Q: The target is the transposase putative helix-turn-helix domain-containing protein from Oscillatoriophycideae.

Target sequence: MEKAYSFRFYPTPKQESLLRRTLGCVRLVYNKALHERTQAWYKKQERVGYAQTSSMLTEWKKQEELDFLNEVSCVPLQQGLRHLQTAFTISALLGSV

Starting minibinder: MSKEEIKELIREQAENAVKAVKLLYGDKLSAKALKLFEKSFMKMMGTVFKEFGISPKKVFNITYDEMMKVLKENYPDVDFNQ

This is the structural model for those sequences.
Amino acid sequence: MEKAYSFRFYPTPKQESLLRRTLGCVRLVYNKALHERTQAWYKKQERVGYAQTSSMLTEWKKQEELDFLNEVSCVPLQQGLRHLQTAFTISALLGSV
Amino acid sequence: MSKEEIKELIREQAENAVKAVKLLYGDKLSAKALKLFEKSFMKMMGTVFKEFGISPKKVFNITYDEMMKVLKENYPDVDFNQ
Repeated sequence: MEKAYSFRFYPTPKQESLLRRTLGCVRLVYNKALHERTQAWYKKQERVGYAQTSSMLTEWKKQEELDFLNEVSCVPLQQGLRHLQTAFTISALLGSV
Repeated sequence: MSKEEIKELIREQAENAVKAVKLLYGDKLSAKALKLFEKSFMKMMGTVFKEFGISPKKVFNITYDEMMKVLKENYPDVDFNQ
């Protein structure tokens, strides 16, 4: 009975804040890349993929308004972009090219 | 952090991710599409938790359950029973 409650995570307040900020940045990067990919397709019929959105992330980190993206690990941000690629794969009927 | 706080964080990520799939794919979700989403989402969340010292294995069930709740809410006409 007692062993069914084994999950534990005891962050400091700083670690908890960073986790929450990291996930927020993942959502922001994901949504921004989604916008760029959909705009490229709807306006220009251009397919923007993961490699292009990864490059855009690098450029966004240089913008003063988005400098806070440098406060979190890049690894989860890149994984967010990879998950976005999966969403587009689903949309394209699983890449039947 | 409490179990409920972790669930909240997972749900926020799942809602964001499913919104994109819904926007791009519409109201249908094939078994293959579901499997791809599950794998990718679990990998993404596992990557985040691992960087904070949370074993992906330890949070697997919580992450999967919250993801599936969000999927079922957004795809009510889809049969998630394989």

A: All structures here are modeled, and every verdict on binding is a prediction rather than a measurement.

Q: What does the first round, K to R at binder position 28, do?

A: The ranking is essentially unchanged, so the starting design remains the baseline. Neither positively charged side chain keeps steady contact with the target from this loop.

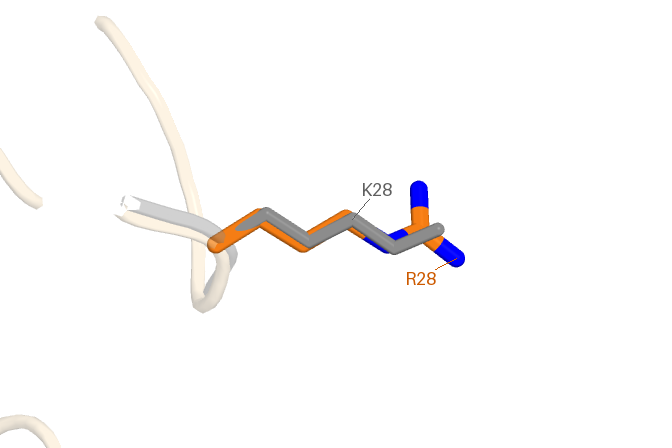
K to R at position 28, with no target residue near enough to draw; close-ups show old side chains in gray, new ones in orange and target residues in blue. Dashes in these pictures mark polar contacts in a single prediction; the text follows the consensus of the predictions, so the two can differ.

Q: And L to F at position 36, with S to D at position 40?

A: The calculation strongly disfavors the pair, which is dropped. In the second helix, F36 gains packing against the target's T86 and I90, but D40 keeps only the hydrogen bond to T86, losing serine's bond to H83. A charge may fit poorly there, though either mutation could be responsible.

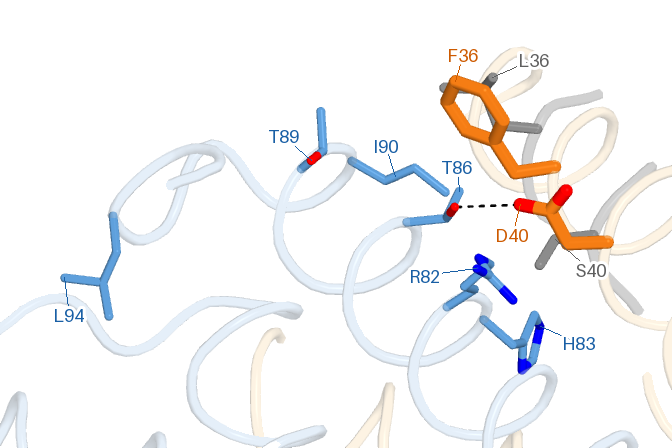
L to F at position 36 and S to D at position 40, near target H83, T86 and I90.

Q: What about K to D at position 58?

A: It ranks better and becomes the baseline. In the third helix, lysine only grazes the target's F7, while aspartate rests against it. Binder Y25 also gains hydrogen bonds to the target backbone at A87 and F88, so the benefit may be partly indirect.

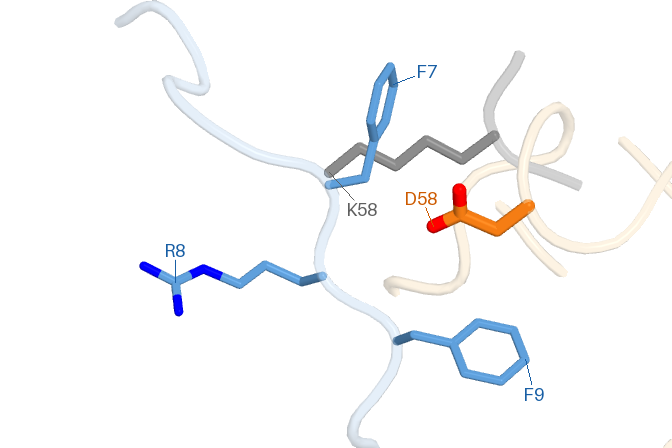
K to D at position 58, beside target F7, R8 and F9.

Q: How does L to M at position 9 fare?

A: It ranks worse, so leucine stays. Both side chains reach from the first helix to the target's L19, R20 and L23. The contacts don't explain the difference, though branched leucine may fit more snugly than flexible methionine.

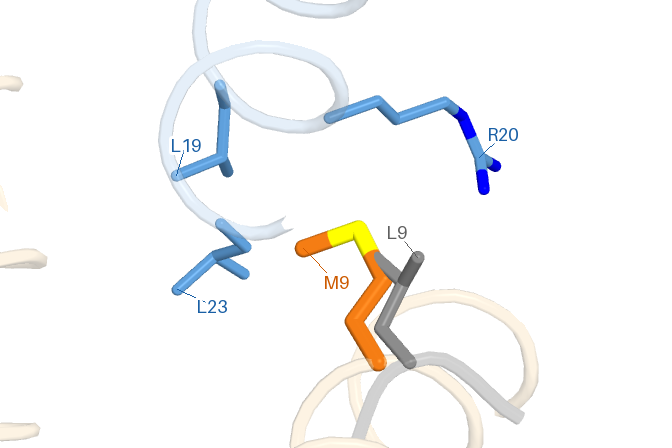
L to M at position 9, facing target L19, R20 and L23.

Q: Next come F to V at position 37 and F to L at position 52.

A: Together they make little difference and are not kept. V37 largely gives up the ring's contact with the target's H83. At the end of the second helix, L52 retains target L18 and L19, loses T22 and adds a backbone hydrogen bond to Q15. Gains and losses may cancel.

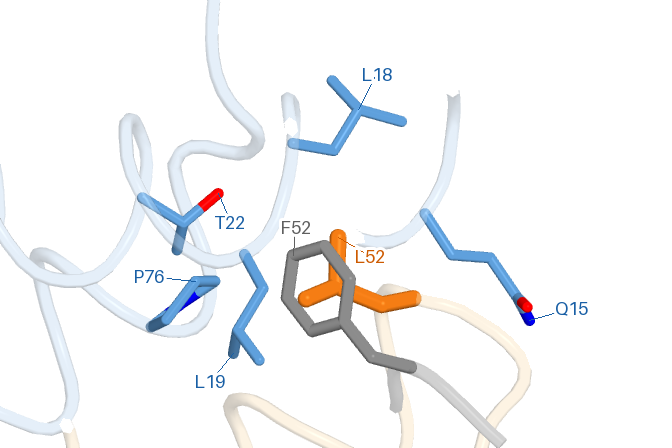
F to L at position 52, near target Q15, L18, L19 and T22.

Q: What happens with L to Q at position 24 and F to M at position 37?

A: This variant ranks far worse and is discarded. Polar Q24, in the first helix, meets the target's L34 instead of A87 and F88, while M37 loses hold of H83. Weaker hydrophobic packing at either site could explain the drop.

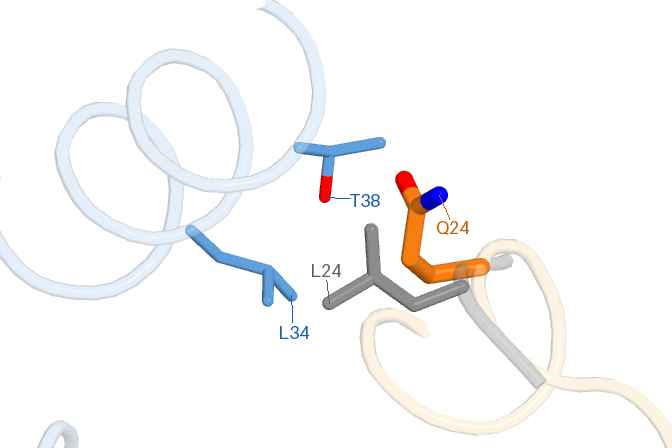
L to Q at position 24, near target L34 and T38, with the old binder laid onto the new pose.

Q: And Q to E at position 13, with D to E at position 58?

A: They are heavily disfavored, and the baseline stands. Q13 touches the target's L23 and hydrogen-bonds to R27, and D58 lies against F7. The variant cannot be placed reliably on the target, so its contacts are unknown and neither mutation can be singled out.

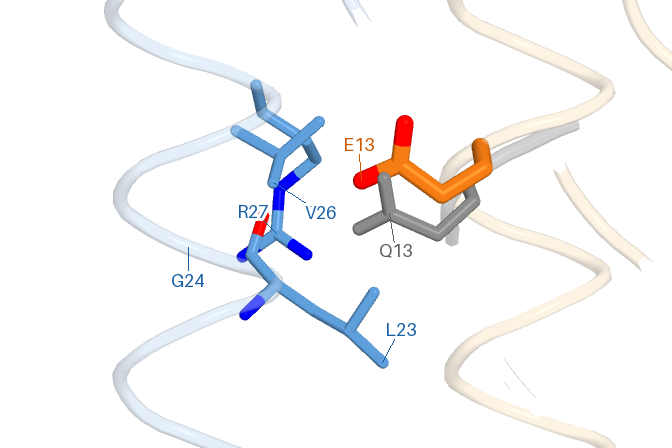
Q to E at position 13, near target L23 and R27, with the variant laid onto the earlier design's pose.

Q: What about K to R at position 28, combined with F to H at position 37?

A: The calculation favors this pair, and both enter the baseline. H37 keeps a ring against the target's H83 and adds a hydrogen bond that phenylalanine cannot make. R28, like lysine, only brushes target L94. Its earlier neutral result points toward histidine as the cause, although that was on a different baseline.

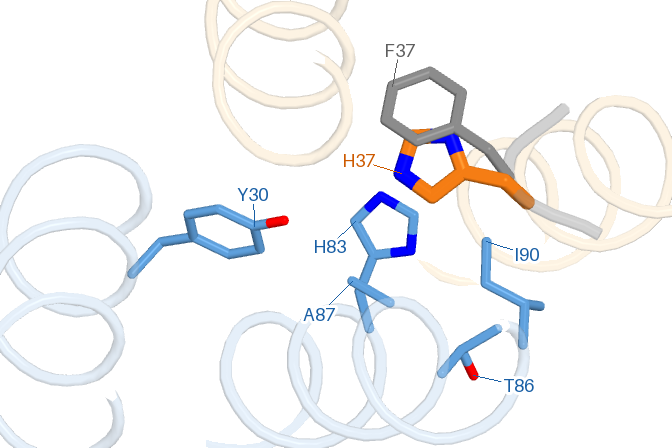
F to H at position 37, near target H83, T86, A87 and I90.

Q: How do Y to F at position 25 and K to A at position 57 compare?

A: They rank worse and are left behind. Without its hydroxyl, the ring at the end of the first helix loses its hydrogen bond to the target's A87 backbone, and trades contact with A87 and I90 for F88. Position 57 has no lasting target contact either way, so losing tyrosine is the likelier cause, though it isn't isolated.

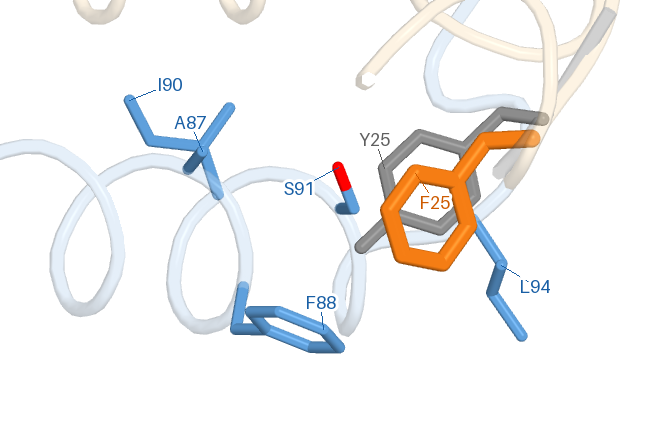
Y to F at position 25, beside target A87, F88, I90 and S91.

Q: And F to K at position 41, with K to Q at position 57?

A: The ranking falls sharply, so neither is adopted. K41 touches the target's H83 more than phenylalanine does, Q57 stays off the interface, and binder Q13 loses target R27. Replacing a hydrophobic ring with a charge may disturb the binder's own packing.

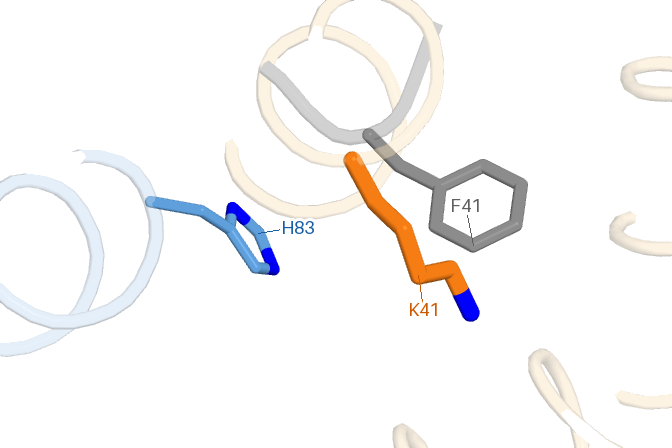
F to K at position 41, next to target H83.

Q: What follows from I to T at position 6 and L to A at position 9?

A: The calculation disfavors them, and the baseline holds. T6 keeps the target's F9 but loses F7. A9 scarcely reaches target L23 and leaves L19 and R20 altogether. Both smaller side chains probably cover this largely hydrophobic surface less well.

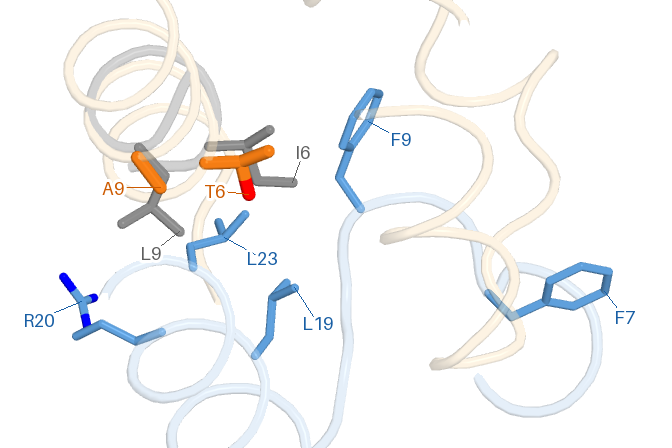
I to T at position 6 and L to A at position 9, facing target F7, F9, L19 and L23.

Q: Now take I to M at position 6, with S to L at position 40.

A: That combination ranks much worse and is set aside. M6 keeps the target's F7 but loses F9. L40 touches target H83, T86 and A87, but cannot make serine's hydrogen bonds. Both serine replacements come with large drops, suggesting that a small hydroxyl side chain suits this spot, though neither appears alone.

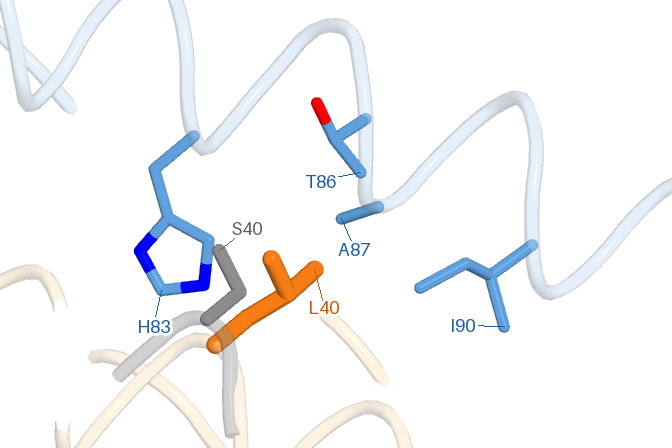
S to L at position 40, near target H83, T86 and A87.

Q: What about V to A at position 21 and K to E at position 57?

A: The pair is disfavored and goes no further. Alanine loses valine's contact from the first helix to the target's A87, perhaps leaving a gap. E57 makes no steady contact, but every variant that changes K57 ranks worse, so a contribution from that position remains possible.

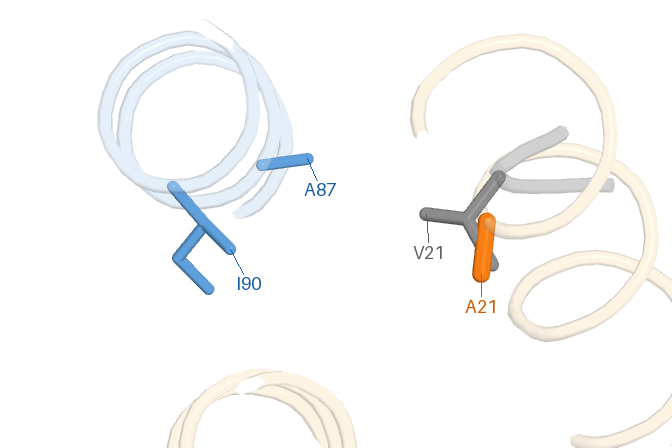
V to A at position 21, near target A87 and I90.

Q: And K to E at position 3?

A: The ranking hardly moves, and lysine stays. Neither side chain engages the target from the start of the first helix, which may be why reversing the charge is tolerated.

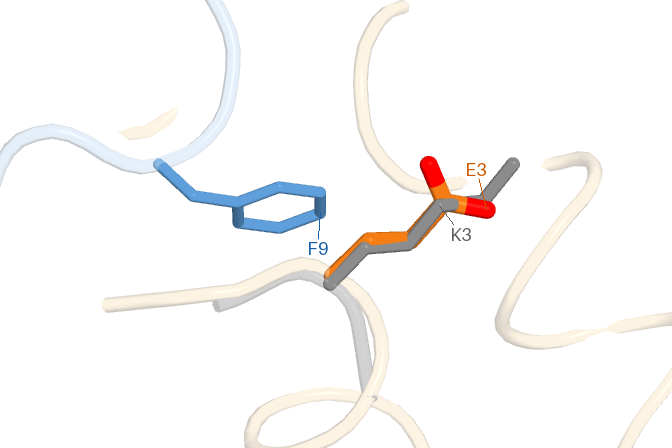
K to E at position 3, near target F9.

Q: How about V to I at both positions 21 and 48?

A: This ranks better, making it the new baseline. I21 keeps contact with the target's A87, while I48, in the second helix, adds target V26 to L23 and P76. Slightly larger branched side chains plausibly fill space better, but the credit cannot be divided.

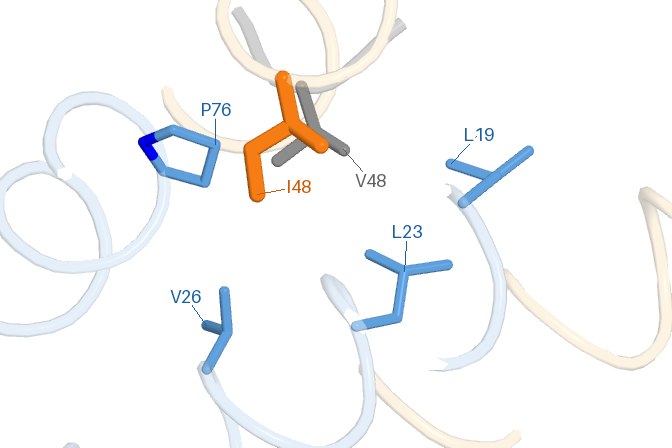
V to I at position 48, among target L19, L23, V26 and P76.

Q: What does E to Q at position 5 do?

A: It ranks about level, so glutamate remains. E5 forms a salt bridge with the target's R20 but sits near the like-charged E16, whereas neutral glutamine only skims both. Losing attraction and repulsion together may balance out.

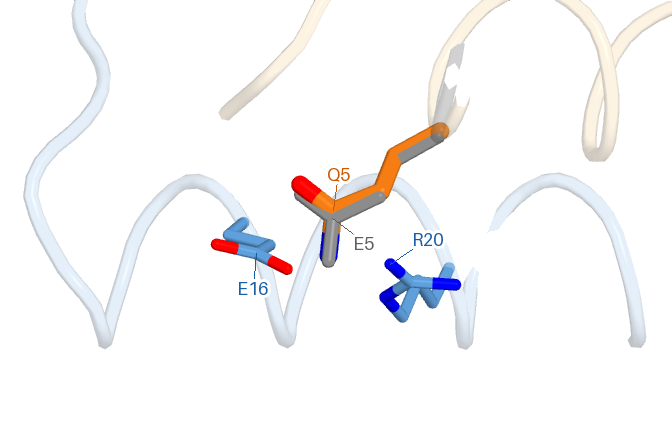
E to Q at position 5, beside target E16 and R20.

Q: Which design is best overall?

A: The baseline carrying V to I at positions 21 and 48, K to R at position 28, F to H at position 37 and K to D at position 58. It ranks far better than the start, with a confidently predicted interface.

Final sequence: MSKEEIKELIREQAENAVKAIKLLYGDRLSAKALKLHEKSFMKMMGTIFKEFGISPKDVFNITYDEMMKVLKENYPDVDFNQ

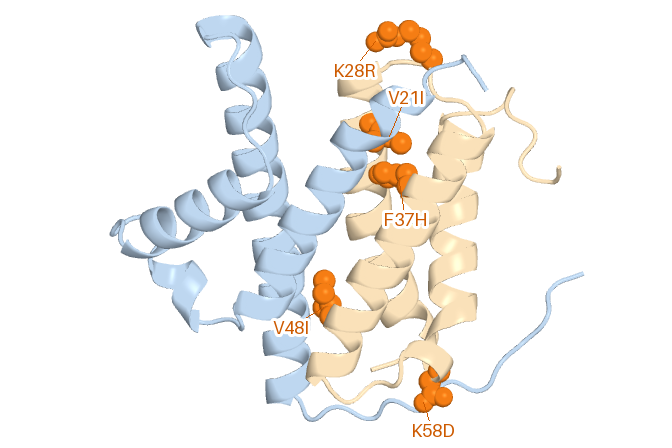
The whole final complex, with the target pale blue, the binder pale orange and side chains that differ from the start as orange spheres.

Q: What does this target want from a binder?

A: The predictions favor well-fitted hydrophobic side chains: binder I6 against target F7, L9 against L19 and L23, I21 against A87, L24 against L34 and F88, and I48 against L23, V26 and P76.

They also favor specific polar partners: binder Q13 for target R27, the Y25 hydroxyl for the backbone at A87 and F88, H37 for H83, and a small S40 for H83 and T86. Aspartate is preferred to lysine at binder position 58, although its F7 contact does not persist in the final model.

They argue against methionine at binder position 9, shrinking positions 6, 9 or 21, a polar residue at 24, removing the hydroxyl at 25 or 40, and a charge at 41. Most of those warnings come from paired mutations, so they are less certain for any single position.